A phenylalanine on the β-sheet of the target, an HMA domain-containing protein from Bacillota, lay at the centre of the site covered by a 93-residue minibinder. All structures and binding outcomes described here were computed, and none was measured.

Target sequence: MCECCTPKEHLGHLHVSGVSEADLEKLNEVVSSLPGVFRATLADHGESEAVVLFDKRVVSPERIREALAGKGYKVS

Starting binder: SPITSEELAELIEEFGEEAAEELEDEEDAEEVAELGREVAEEIRKLKPSPKRLREAKEMIRKMKGIGFEDFSASEFMRFLEFIYEMVKRSAKN

Here is the predicted structure of the unmutated complex.
């Protein structure tokens, strides 16, 4: 498929490994403070994985990965 | 301040209508507005925890604060689905 013909999406998501429901509140303290990040929640099919939803126009995935790595999270 | 399931449902319906107004394609706009109504109805049935209701309200406030005139219909629908899944998980506990 031609990437130049695909509409550019502004919503992004990142997956964070090793996140239980108990960890989610702490994860959200880290990511929700970043401008452009909406929230993290548990993944649809994973109970040990979170999804961070954000606006690519406001924050880069690199910025989010860096903040999470600094707290010891593993991000794909 | 506490928010009820009915109050969140009304916010979701309103958001769906507002998002629909930003879309040029009439079919896309109707799909987004309809999904907003469907998610709101499911929230009324689920009666999620107060914490999840507040979290969903905050997501809507952030989206409105950033501005969403540049979002596609599919992005609006993914945003609404994300809210629903987040709220649904709390109702199962």
């Amino acid at each position: 498929m031609c990437e130049c013909c695909t509409p550019k999406e502004h919503l992004g998501h990142l997956h964070v490994s090793g996140v239980s429901e108990a960890d989610l509140e702490k994860l959200n303290e880290v990511v929700s403070s970043l401008p452009g990040v909406f929230r993290a929640t548990l993944a649809d099919h994973g109970e040990s994985e979170a999804v961070v939803l954000f606006d690519k126009r406001v924050v880069s995935p690199e910025r989010i990965r860096e903040a999470l790595a600094g707290k010891g999270y593993k991000v794909s | 301040s506490p928010i009820t399931s009915e109050e969140l449902a009304e916010l979701i319906e309103e958001f769906g209508e507002e998002a629909a107004e930003e879309l040029e394609d009439e079919e896309d706009a109707e799909e987004v507005a309809e999904l907003g109504r469907e998610v709101a109805e499911e929230i009324r049935k689920l009666k999620p925890s107060p914490k999840r209701l507040r979290e969903a309200k905050e997501m809507i406030r952030k989206m409105k604060g950033i501005g969403f005139e540049d979002f596609s219909a599919s992005e609006f629908m993914r945003f609404l689905e994300f809210i629903y899944e987040m709220v649904k998980r709390s109702a199962k506990n």

That phenylalanine, F38, was surrounded by the binder's M59, K62, M63 and I66 from helix 3 and F79 from helix 4. Binder F82 lay across the sheet nearby, while F71, in the loop between the helices, joined E75 against target H10 and L11. Each mutant was compared with its parent sequence, the best design up to that point.

Against the target, K51->H with E58->F made for a worse predicted binder. In helix 3, K51 had formed a salt bridge with target E25, which the shorter, mostly neutral histidine did not replace. Position 58 made no steady contact before or after, so the lost ion pair was a plausible cause.

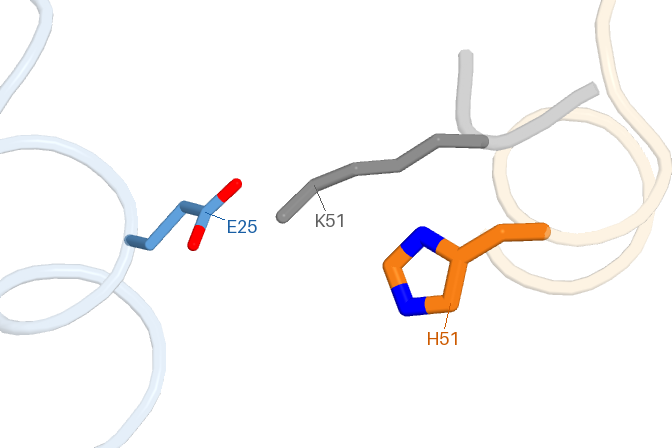
K51->H near target E25, with the old side chain gray, the new one orange and target residues blue. The close-ups each come from a single predicted structure, whose polar contacts are dashed; the text follows the consensus of the predictions, so the two can differ.

Predicted affinity for the M59->W, K62->L mutant went down sharply, and it could not be placed reliably on the target. M59 had rested against target F38 and R39, while K62 touched F38 and hydrogen-bonded to the backbone of S32 and V37. A leucine side chain cannot donate those bonds, and tryptophan may have been too bulky.

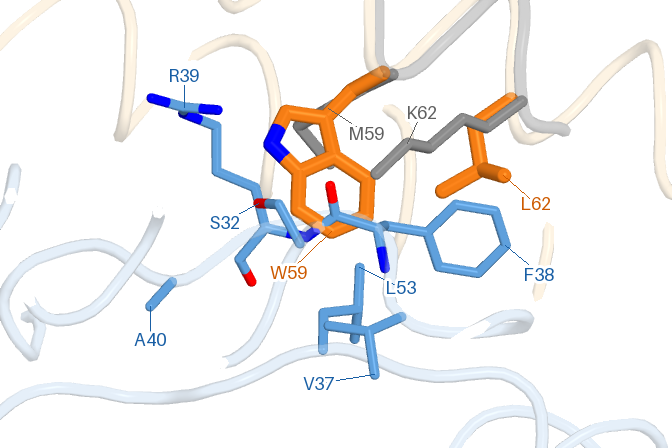
M59->W and K62->L overlaid on the parent's pose, beside target S32, V37, F38 and R39.

After I66->L and F82->L, modelled binding was greatly reduced, with no dependable arrangement of the complex. I66 had fitted against target F38, D55 and V58, and F82 had covered R39, A40, T41, V51 and L53. Both positions stayed hydrophobic, which suggested that shape or size mattered at one or both.

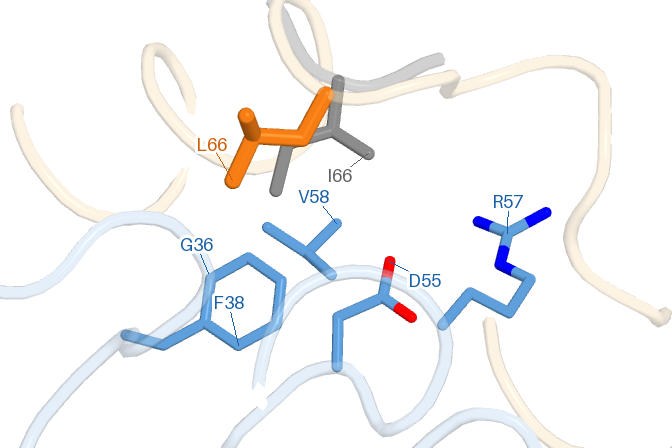
I66->L among target F38, D55 and V58.

Once F71->Y and R78->L were introduced, the predicted interaction strengthened. The tyrosine kept its ring against target H10 and L11 and added a hydrogen bond to D55. In helix 4, an arginine that had only grazed target E9 became a leucine in contact with L11. The binder loop also exchanged a backbone hydrogen bond, losing G67 to target R57 and gaining D70 to target H10. Either the hydroxyl or the added nonpolar contact could have helped, and this mutant became the parent sequence.

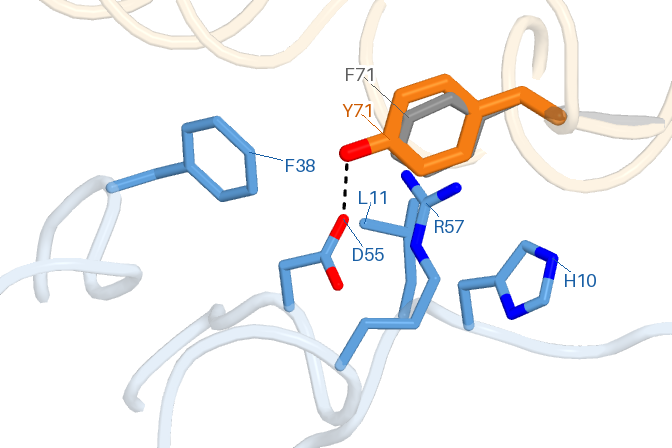
F71->Y beside target H10, L11 and D55.

Introducing K62->S and E85->L lowered the binder's computed affinity. Serine still touched target F38 but lacked the lysine's bonds to the backbone of S32 and V37, probably for want of reach. L85 found new contacts with target T41, A43 and D44, but these apparently did not offset the losses along helix 3.

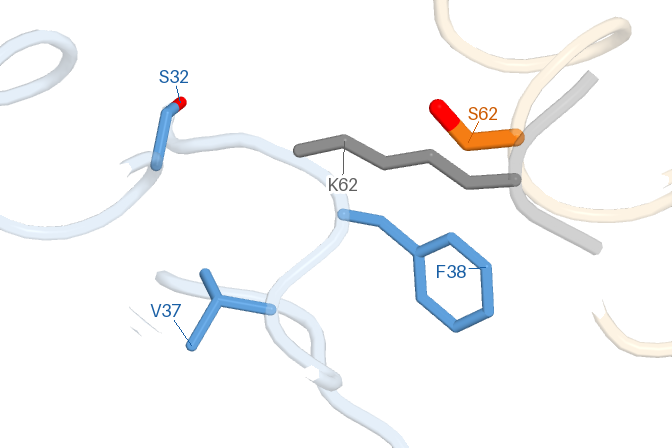
K62->S near target S32, V37 and F38.

With D70->Y and F79->V, the modelled complex seemed far more loosely bound. Loop position 70 kept its backbone bond to target H10 but lost a salt bridge with R57. F79 had lain against target F38 and L53, whereas valine only brushed L11 and L53, probably leaving a hollow in the hydrophobic centre.

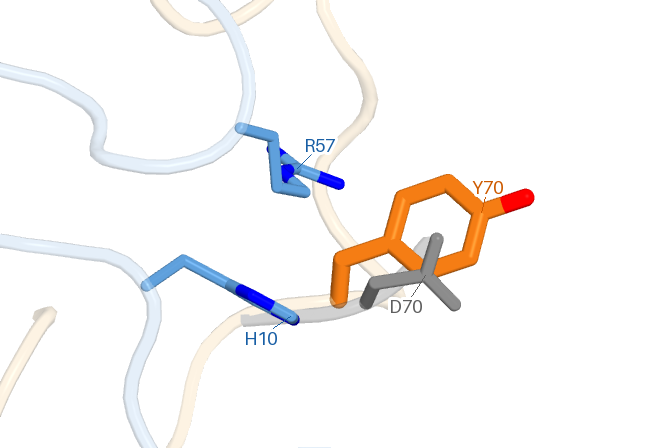
D70->Y beside target H10 and R57.

E55->I together with F82->Y made for a poorer binder in the prediction. Isoleucine stayed against target R39 but could not keep the salt bridge. Y82 hydrogen-bonded to the target backbone at R39, T41 and V51, yet no longer packed against A40 or V51. Burying a hydroxyl means stripping away its water, so the new bonds may have brought little net gain.

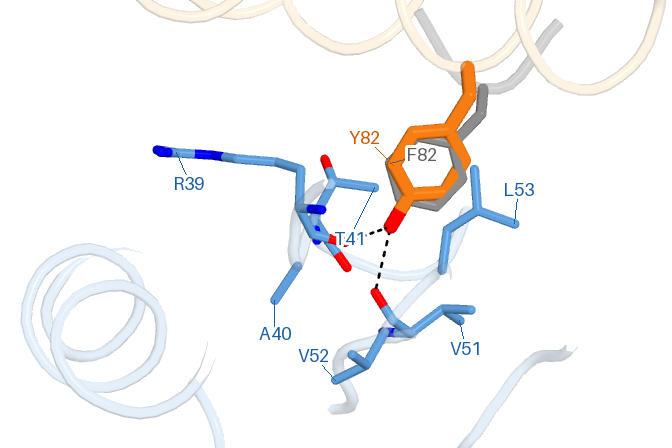
F82->Y over target R39, A40, T41, V51 and L53.

Expected affinity for the D70->T, Y71->L mutant fell steeply. Threonine preserved the backbone bond to target H10 but not the ion pair with R57. Leucine touched only target H10, giving up both L11 and the hydrogen bond to D55. Binder K62, I66 and F79 also lost contacts, as though the loop had helped to seat both helices.

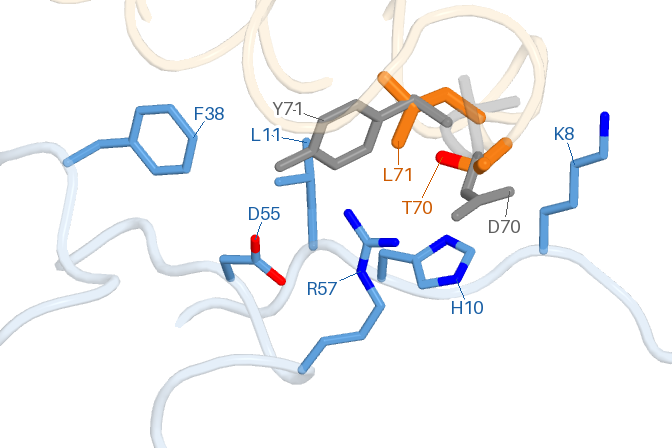
Y71->L and D70->T near target H10, L11, D55 and R57.

Predicted binding after E75->F and F79->I was much weaker, and no trustworthy placement emerged. E75 had hydrogen-bonded to the backbone of target H10 and L11, which a phenyl ring cannot do. The β-branched isoleucine may also have fitted poorly where F79 had met target F38 and L53.

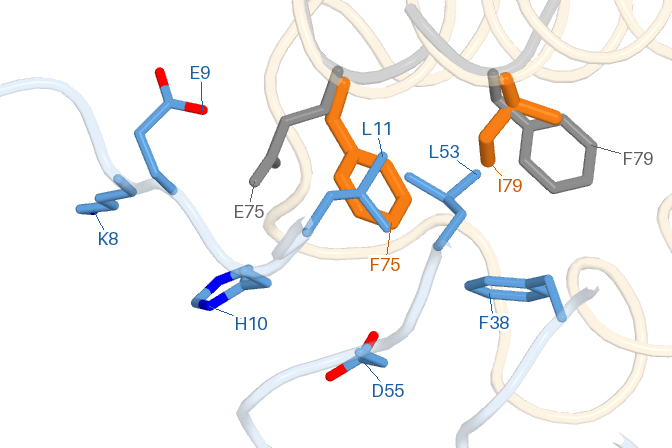
E75->F and F79->I overlaid on the parent's pose, with target H10, L11, F38 and L53.

Once K62->R and Y71->F were made, the computed interaction weakened greatly. Arginine bonded to the target backbone at V37 and F38 instead of S32 and V37. Phenylalanine retained the contacts with target H10 and L11 but lost the bond to D55. This was consistent with a useful tyrosine hydroxyl, although the arginine may have shared the blame.

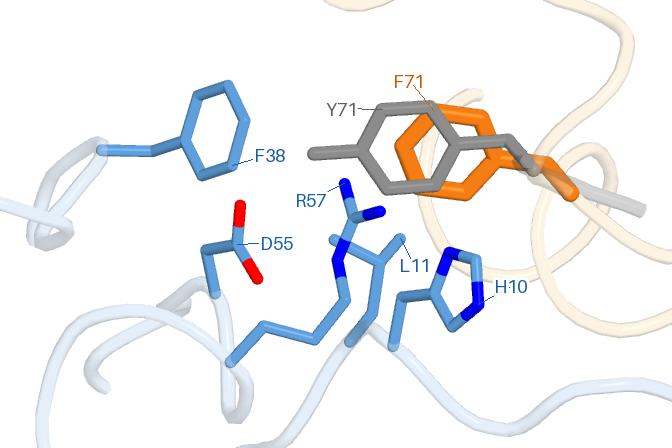
Y71->F beside target H10, L11 and D55.

Introducing F79->R and R89->I cut predicted affinity severely and left the binding geometry uncertain. The first mutation put a charge where an aromatic ring had met target F38 and L53, a likely desolvation cost. The second, near the end of helix 4, removed an arginine that had touched target L42 and paired with D44.

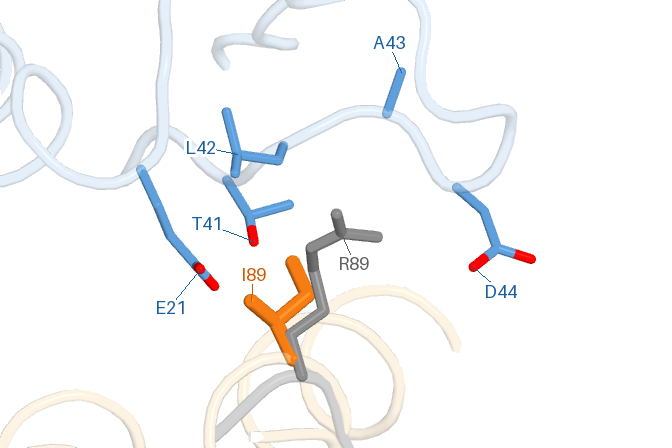
R89->I overlaid on the parent's pose, near target L42, A43 and D44.

With D70->S and E85->Q, the modelled complex seemed about as tightly bound, and the parent sequence was kept. Serine touched target H10 but had neither the backbone bond to it nor the salt bridge with R57, while Q85 merely skimmed target D44. The polar contacts of binder D70 therefore appeared dispensable.

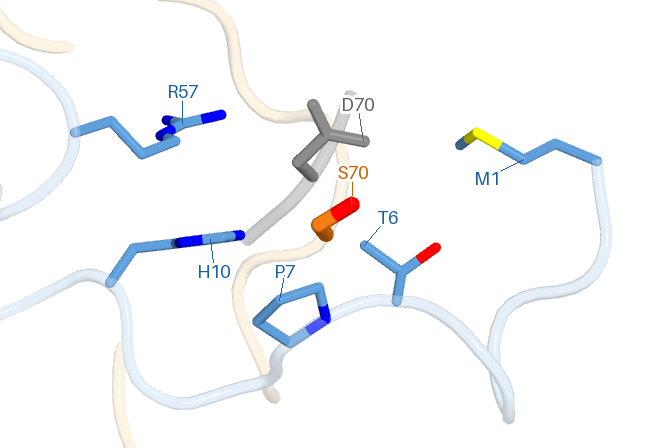
D70->S near target H10 and R57.

L78->M with K88->Y made for an essentially unchanged binder by prediction, and neither was carried forward. The flexible methionine reached target L53 as well as L11, while position 88 remained without a steady partner. In the binder loop, D70 lost its polar contacts and G67 regained its bond to target R57, so gains and losses may have cancelled.

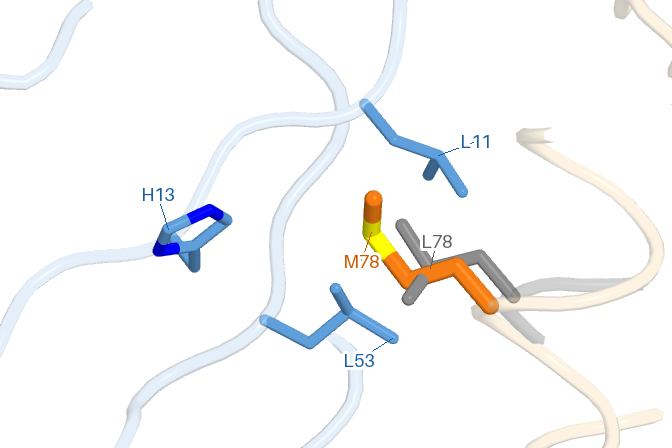
L78->M beside target L11, H13 and L53.

Predicted affinity for the E75->D, K92->R mutant went up. Aspartate, shorter by one methylene, kept the hydrogen bonds to the backbone of target H10 and L11 without holding its charge close to that of target E9. Nearby, binder L78 gained target L53, F79 traded L53 for L11, and the loop's link to target R57 passed from D70 to G67. Position 92 had no steady contact in either form, so eased repulsion and repacking around D75 were the likelier explanation, though neither mutation was tested alone. Both entered the parent sequence.

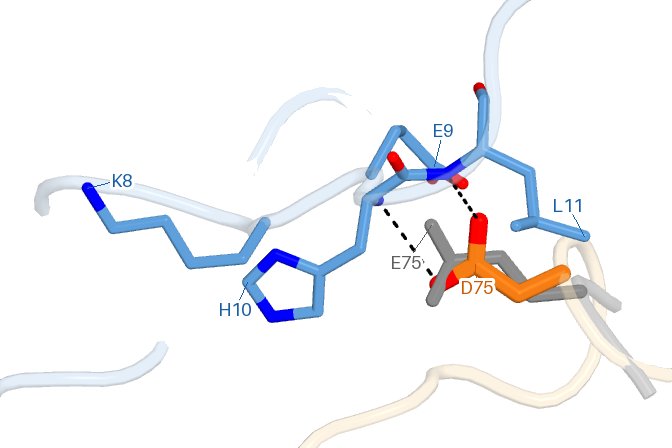
E75->D against target E9, H10 and L11.

After E41->R and D70->K, computed binding was reduced. Binder position 41, in helix 2, made no steady target contact, and K70 kept the backbone bond to target H10. However, binder G67 lost its bond to target R57, and I66 lost target D55 and V58. Repulsion between the lysine and R57 was conceivable, but the contacts did not establish it.

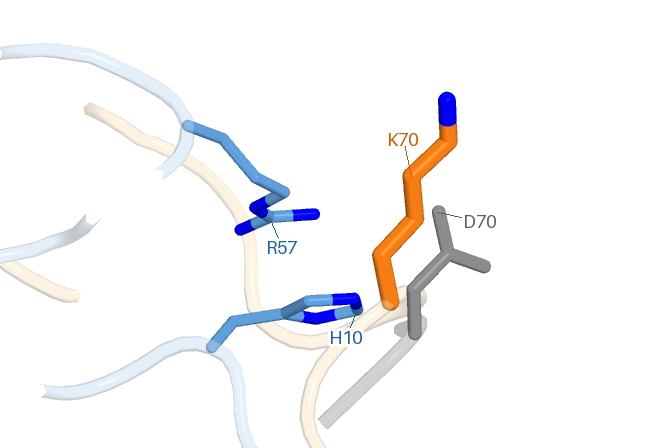
D70->K beside target H10 and R57.

Once D70->Q and D75->F were introduced, the predicted interaction weakened drastically, with no well-defined complex. Position 70 had tolerated serine, so suspicion fell mainly on D75->F, which removed the carboxylate that had bonded to the backbone of target H10 and L11.

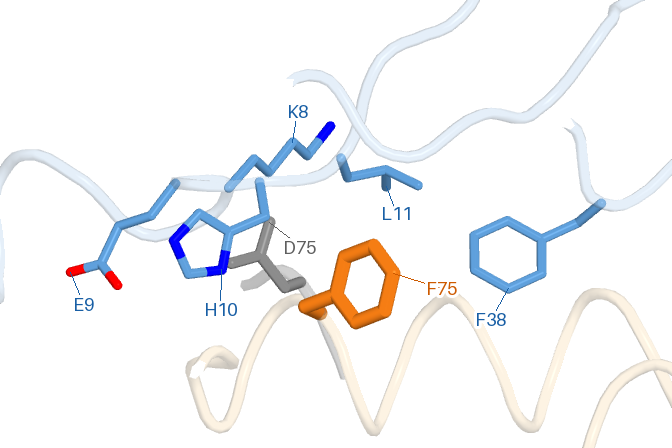
D75->F near target E9, H10 and L11.

Introducing D75->Y and F79->W lowered expected affinity by a wide margin, and the binder's position was unresolved. Tyrosine replaced the same compact carboxylate with a large ring, while tryptophan may have overfilled the space against target L11 and F38.

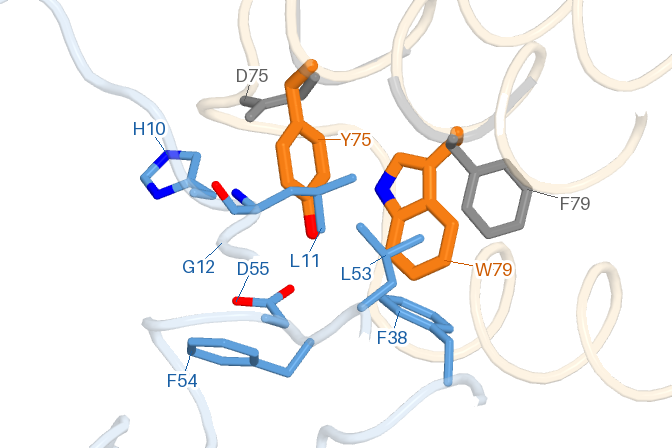
D75->Y and F79->W overlaid on the parent's pose, with target H10, L11, F38 and L53.

With E55->Y and I66->E, the predicted complex seemed much looser and had no reliable geometry. Tyrosine could not reproduce the salt bridge from binder E55 to target R39. Glutamate brought a negative charge to a position that had faced the target's nonpolar F38 and V58 and its acidic D55, probably a mismatch on both counts.

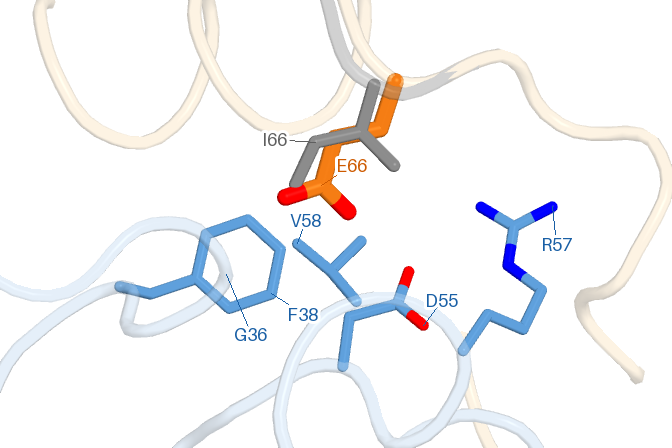
I66->E overlaid on the parent's pose, among target F38, D55, R57 and V58.

The best design overall carried F71->Y, E75->D, R78->L and K92->R. It was predicted to bind far better than the starting binder, and its interface was modelled with confidence.

Final sequence: SPITSEELAELIEEFGEEAAEELEDEEDAEEVAELGREVAEEIRKLKPSPKRLREAKEMIRKMKGIGFEDYSASDFMLFLEFIYEMVKRSARN

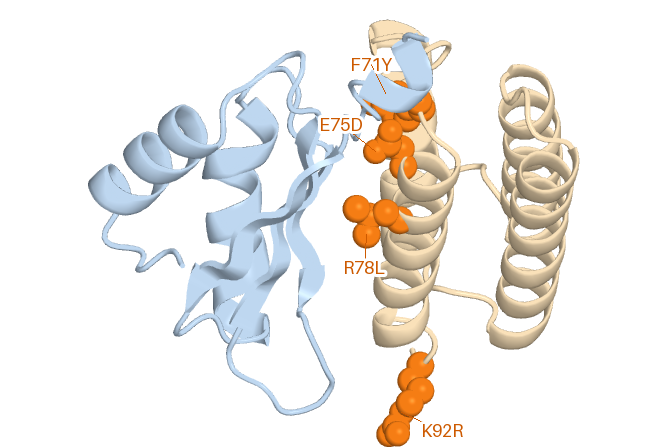
The final complex, with the target pale blue, the binder pale orange and the side chains changed from the start as orange spheres.

The predictions favored a closely fitted hydrophobic centre, with binder M59, M63, I66 and F79 around target F38, F82 across the sheet, and leucine or methionine at 78. Around it they favored specific polar groups: lysine at 62 for the backbone of target V37, tyrosine at 71 for target D55, and a short carboxylate at 75 for the backbone of target H10 and L11. Binder K51 and E55 supplied salt bridges to target E25 and R39, while positions 70, 85 and 88 allowed some variation.

Because mutations came in pairs, these individual preferences remained inferences. The changes to avoid appeared to be charges in the hydrophobic centre, replacement of the phenylalanines at 79 or 82, aromatic rings at 75, and loss of the hydrogen bonds from 62 or 71.